# Fitting a nanobody to a quinol monooxygenase

The target is a quinol monooxygenase from Amycolatopsis: MTVAQIAYIRPKAGKEAEVEQLLRGLVDAARQEEGTLLYLLNKREDEFVFYEMFADLDALKVHSGNDALRGLVARADELLEGGITVDKVSYIDGAGRFN

The starting binder is a nanobody: DVQLVESGGGLVQAGGSLRVSCAASGRTDDTLLVGWFRQAPGKEREFVAAIFIISEVTYYADSVKGRFTISRDSAKNTVYLQMNSLKPEDTAVYYCAAVEDGRFFVLKRPDTYDYWGQGTQVTVSS

Predicted structure:
């Protein structure tokens, strides 16, 4: 069953560029993960937002264990204001055309 | 409303092993992760280990890495901390704590955890 979630990441003042670079690294890791179906990095004024979809629970486990994400979680106190938020959501339907 | 109850603390000799348990009850469906913290007398509460409930990815403080193992039994809604090669400096009250889905968290910061157990004493004698 498809797994969907939304993550919110708010950099500390002065850390925005470093955090963005780390988050682009998460996207690079996701490109190598066969079971990661969608991994969109978005930004608004004070935070980054990921829209994430995984083929199944095992795919989520593979992604959750990758080095890039483990590195971000480990450095959250240094880099992030307030930390990380993860919203679990239920996938219903979607359409997409990239590029 | 999640209630967390620790058990399994006690007195153990240095080099020994002990397993503490964190049993969760109430509305546990919304739990993102469970962490273990410890507090020695006169010290601040410090991070020990955490497990994400769905993915089961684990994190450890450097001071316990390789000696402690956090794990989960989903059928019992229970998280365990297996503590091997115990040292006198591991003596502390051990607390489990949980973060709810949709809340901000920093893994190692106690003030970002939503629910806490009452603690269980672990004493390591030399």

The site combines a helical face, spanning target Leu57 to Asp77, with a loop at Glu81 to Gly83 and a strand from Ile84 to Lys88. The nanobody meets it mainly through two binding loops, CDR2 and CDR3. Residues are numbered sequentially along each chain, without an antibody numbering scheme.

All complexes here are models, and every binding outcome is predicted from them rather than measured. Each trial edits the template, meaning the best binder so far, and is compared with it.

## CDR3 and the target strand

What do R103T and F104Q do together in CDR3?

Result: Computed binding goes up, and both edits enter the template. Binder Phe104 lies against target Arg10, Gly82, Ile84 and Thr85, with a backbone hydrogen bond to Thr85, whereas Gln104 keeps only the Gly82 contact. Position 103 just grazes the strand before and after. The contacts do not explain the gain, and neither edit can be credited alone.

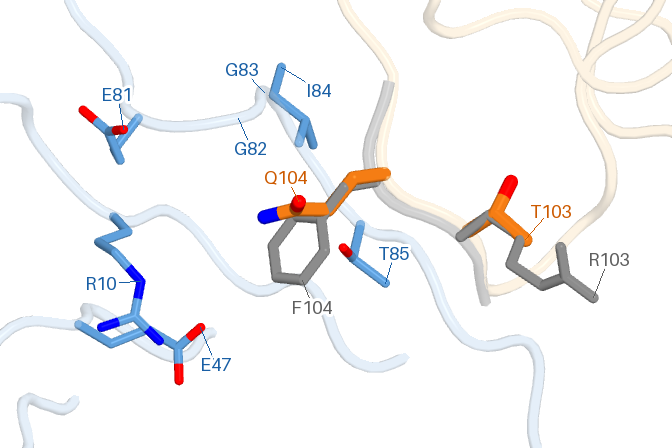
R103T and F104Q near target Arg10, Gly82, Ile84 and Thr85, with old side chains gray, new ones orange and target residues blue. Here and below, any dashes link polar atoms that lie close in one sampled model; only those that persist from model to model count as bonds in the text.

How does D29W in CDR1 fare alongside F105V in CDR3?

Result: The predicted effect is strongly negative. In the template, Phe105 rests on target Ile84 and their backbones share a hydrogen bond, while Asp29 only brushes target Lys88. The variant cannot be placed reliably. Valine may be too short to replace the ring, though the new tryptophan could also be responsible.

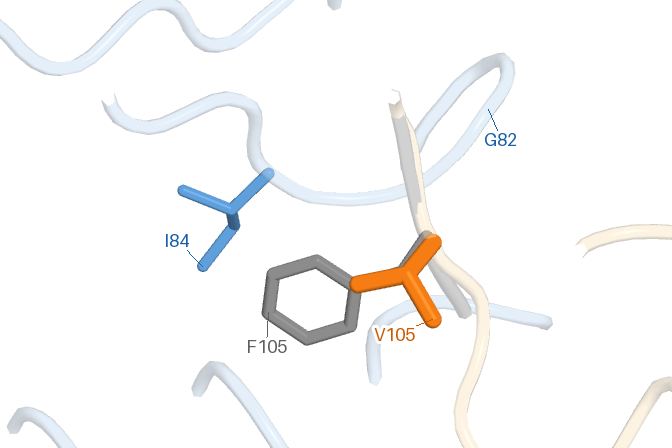
F105V beside target Gly82 and Ile84.

What about F105R alone?

Result: Computed binding goes down sharply, and the model finds no convincing arrangement for the complex. This isolates binder position 105, where a charged arginine seems a poor substitute for an aromatic ring against the target's hydrophobic Ile84.

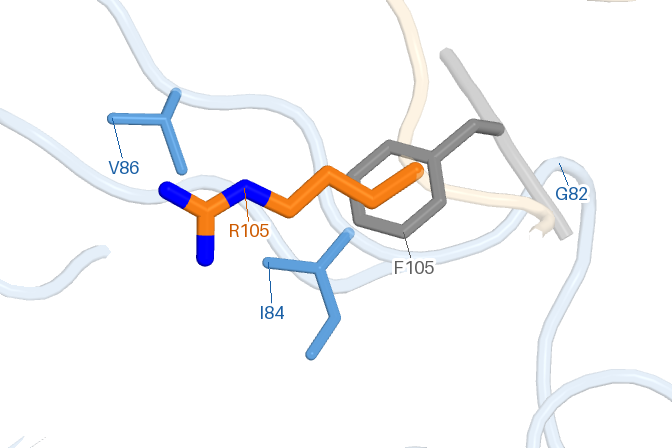
F105R with target Gly82, Ile84 and Val86.

## The helical face

What follows from Y59D in CDR2 with R109K in CDR3?

Result: The predicted effect is negative, so the template stands. Binder Tyr59 leans on target Arg70 and Val73, but Asp59 makes no lasting contact. Lys109 preserves the arginine's packing and salt bridge with target Asp77, which makes the missing ring the likelier cause.

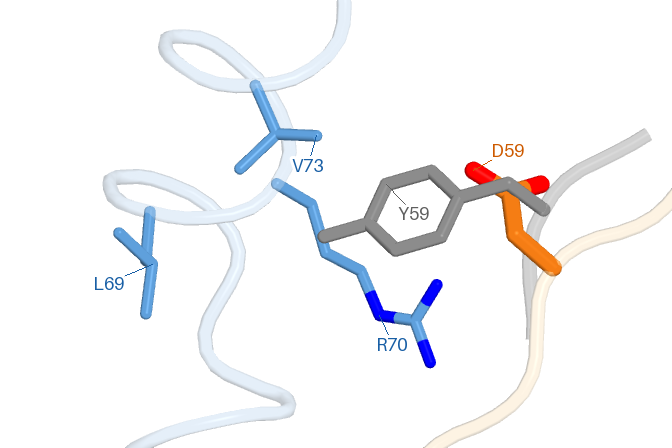
Y59D near target Leu69, Arg70 and Val73.

How do two isoleucines, Y59I and D101I, compare with the template?

Result: Computed binding goes far down. The edits replace the binder's ring against target Arg70 and Val73 and its aspartate against target Lys88. With no dependable model of the new complex, their effects cannot be separated.

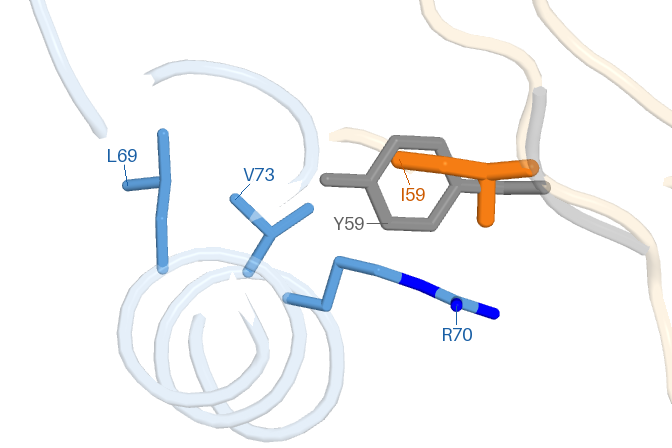
Y59I beside target Leu69, Arg70 and Val73.

What happens with Y59M and Q104H?

Result: The pair has a large negative predicted effect, and the binder's placement becomes uncertain. Flexible methionine may not reproduce tyrosine's flat surface against the helix, but histidine also replaces the glutamine touching target Gly82, so either edit could matter.

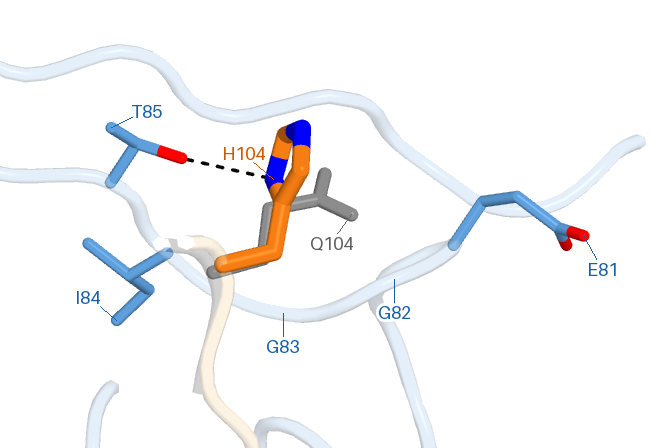
Q104H along target Glu81 to Thr85.

What do the neighbouring CDR2 edits I54V and S55M do?

Result: Computed binding is essentially unchanged, and neither edit is kept. Binder Ile54 skims target Leu57, Leu60, Lys61 and Lys88, while Val54 settles on Leu57. Replacing Ser55 with methionine trades target Lys61 for Leu60 and Ser64. The packing shifts with no evident net benefit.

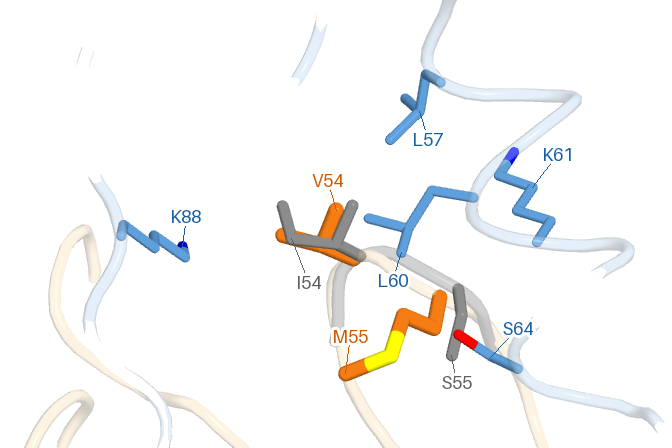
I54V and S55M among target Leu57, Leu60, Lys61, Ser64 and Lys88.

## Across the strand and helices

What is the effect of D101N in CDR3?

Result: Computed binding goes up, and Asn101 joins the template. Binder Asp101 sits against target Lys88. Asparagine keeps that contact, adds target Asp87 and hydrogen-bonds to the Lys88 backbone. Its amide can donate a hydrogen bond and brings no negative charge near Asp87, which plausibly explains the gain. Elsewhere, binder Leu32 now reaches target Lys88, and binder Ser55 reaches target Leu60.

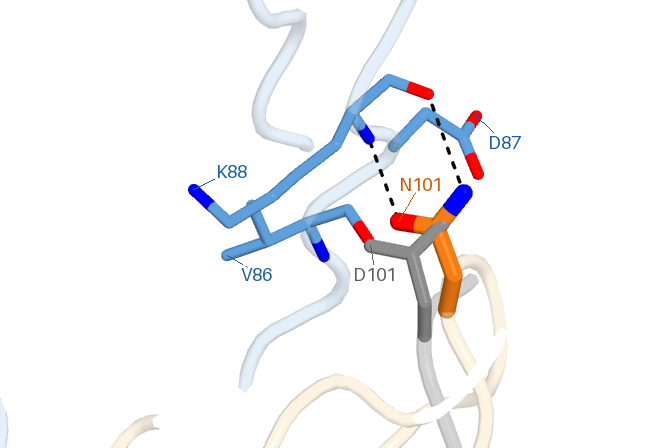
D101N beside target Val86, Asp87 and Lys88.

How does the design respond to S55F with F105W?

Result: The predicted effect is strongly negative. Binder Trp105 retains phenylalanine's contacts with target Ile84, adds a hydrogen bond to that residue's backbone and reaches target Val73. Phe55 keeps target Leu60 and exchanges Lys61 for Ser64. However, binder Leu32 loses target Val86 and Lys88, and binder Ile54 loses target Leu60. The larger rings may gain local contacts at the expense of the overall fit.

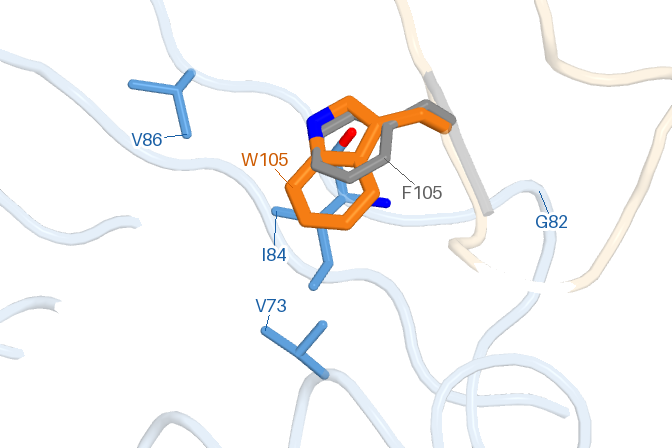
F105W with target Val73, Gly82, Ile84 and Val86.

What does Y59V do by itself?

Result: Computed binding goes down steeply, leaving no trustworthy bound structure. Valine probably cannot cover target Arg70 and Val73 as tyrosine does. This single edit supports the idea that losing binder Tyr59 also hurts the aspartate, isoleucine and methionine variants.

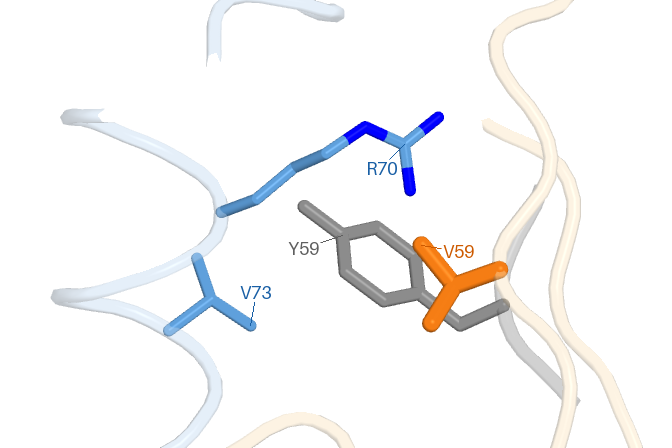
Y59V beside target Arg70 and Val73.

What comes of G102K and F105P in CDR3?

Result: The predicted effect is heavily negative, and the complex cannot be modelled with confidence. In the template, Gly102 and Phe105 form backbone hydrogen bonds with the backbones of target Val86 and Ile84, respectively. Proline lacks both the aromatic ring and a backbone amide hydrogen, while lysine adds bulk where glycine has none. Either could upset this pairing.

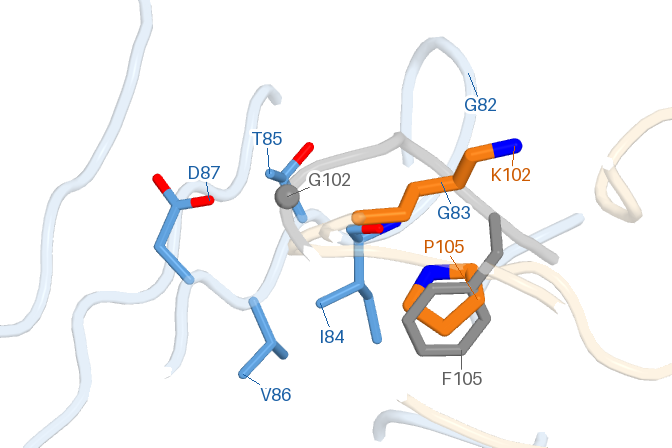
G102K and F105P, overlaid on the template's pose, along target Gly82 to Asp87.

How does S55R in CDR2 fare alone?

Result: It sends computed binding far down. Binder Ser55 touches target Leu60 and Lys61, but the arginine variant has no reliable placement. Positive charge near the target's lysines is a plausible cause, more so than length alone, since methionine is tolerated here alongside I54V.

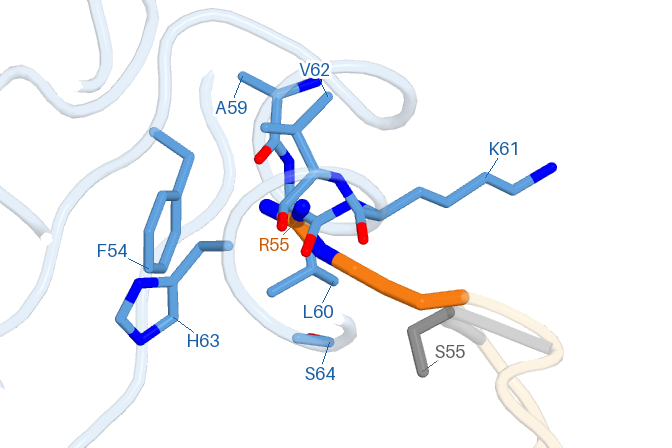
S55R, overlaid on the template's pose, near target Leu60, Lys61 and Ser64.

What if I54A accompanies F105R?

Result: Again the predicted effect is strongly negative, with no clear binding arrangement. Template Ile54 contacts target Leu60 and Phe105 contacts target Ile84, so both edits remove hydrophobic partners. F105R is already damaging alone, so this says little about alanine.

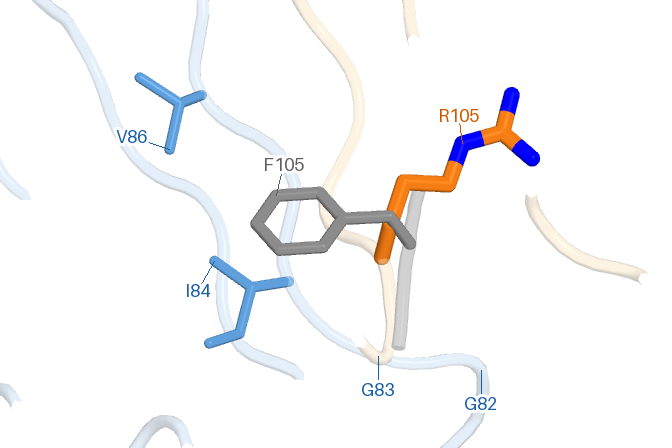
F105R, overlaid on the template's pose, beside target Ile84 and Val86.

Where do I54K and Q104L take the design?

Result: Computed binding goes down by a wide margin, and the variant's contacts are uncertain. Lysine puts a positive charge where isoleucine meets target Leu60, close to target Lys88. Meanwhile, Gln104 in the current template lies on target Gly82 and Gly83 and hydrogen-bonds to the Glu81 backbone, a bond leucine's side chain cannot make. Both edits may contribute.

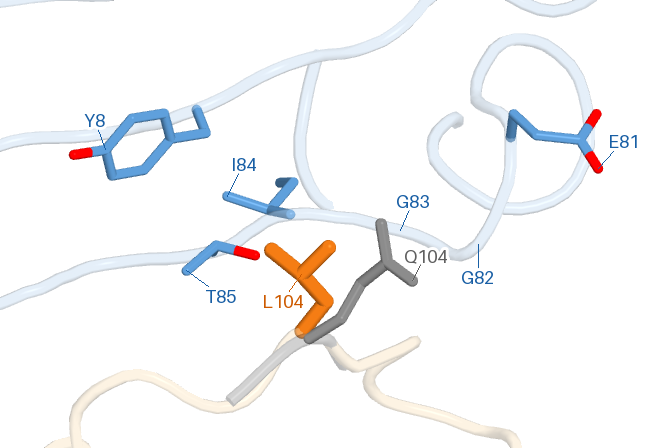
Q104L, overlaid on the template's pose, near target Glu81, Gly82 and Gly83.

## CDR2 around target Leu60

What happens with I54E in CDR2 and K108S in CDR3?

Result: The predicted effect is positive, and both edits are carried forward. Binder Glu54 keeps isoleucine's contact with target Leu60, adds Leu57 and forms a salt bridge with Lys88. Glutamate appears to suit this mixed surface, offering carbon atoms to the leucines and a charged tip to the lysine. Binder position 108 has no stable contact either way, so Glu54 is the likelier contributor, though it is not tested alone.

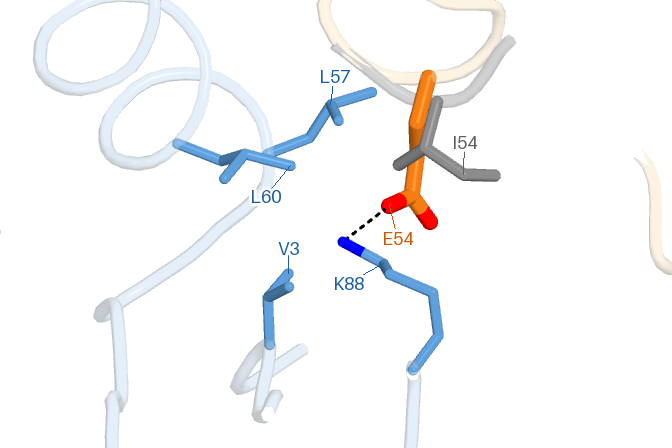
I54E among target Val3, Leu57, Leu60 and Lys88.

What do S55E in CDR2 and T103G in CDR3 do together?

Result: Computed binding goes up, and the template takes both. Where binder Ser55 touches target Leu60 and Lys61, Glu55 lies against Leu60 and Ser64 and forms its own salt bridge with Lys88. Gly103, like threonine, only grazes the strand. Binder Phe105 also gains target Val86, and binder Val106 gains target Ala76. Charge pairing, a more flexible CDR3 or both could account for the improvement.

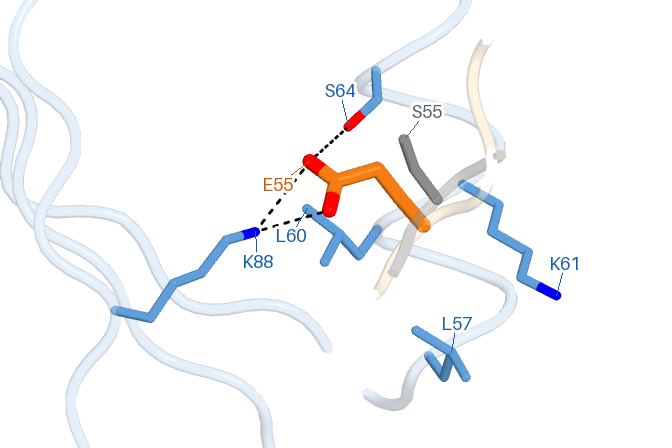
S55E with target Leu60, Lys61, Ser64 and Lys88.

## The whole interface

The best design overall is: DVQLVESGGGLVQAGGSLRVSCAASGRTDDTLLVGWFRQAPGKEREFVAAIFIEEEVTYYADSVKGRFTISRDSAKNTVYLQMNSLKPEDTAVYYCAAVENGGQFVLSRPDTYDYWGQGTQVTVSS

It differs from the start by I54E, S55E, D101N, R103G, F104Q and K108S. Its computed binding is far better than the starting design's, and its interface is modelled with confidence.

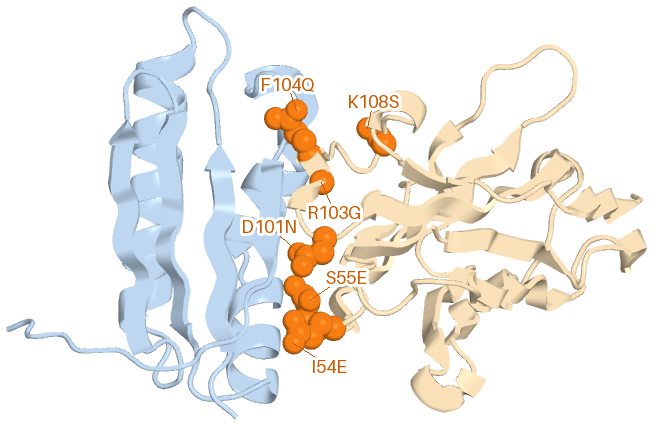
The final complex, with the target pale blue, the binder pale orange and side chains that differ from the start as orange spheres.

Along the target strand, the predictions favor backbone pairing through binder Gly102 and Phe105, with the phenylalanine ring on target Ile84 and Val86. Neutral amides suit either end: Asn101 by target Asp87 and Lys88 and, less certainly, Gln104 by the Glu81 loop.

On the helices, they favor keeping aromatic Tyr59 against target Arg70 and Val73. The binder's hydrophobic Val106 and Leu107 and its Arg109 salt bridge to target Asp77 accompany it, though none is tested alone. Near the target's lysines they favor an acidic CDR2, with Glu54 and Glu55 pairing with Lys88 and the unedited Glu56 with Lys61.

The predictions argue against replacing binder Tyr59 or Phe105 and against positive charge at position 55. On the weaker evidence of paired edits, they also discourage lysine at 54 or 102, and larger rings at 55 and 105 that add local contacts while the rest of the interface loosens.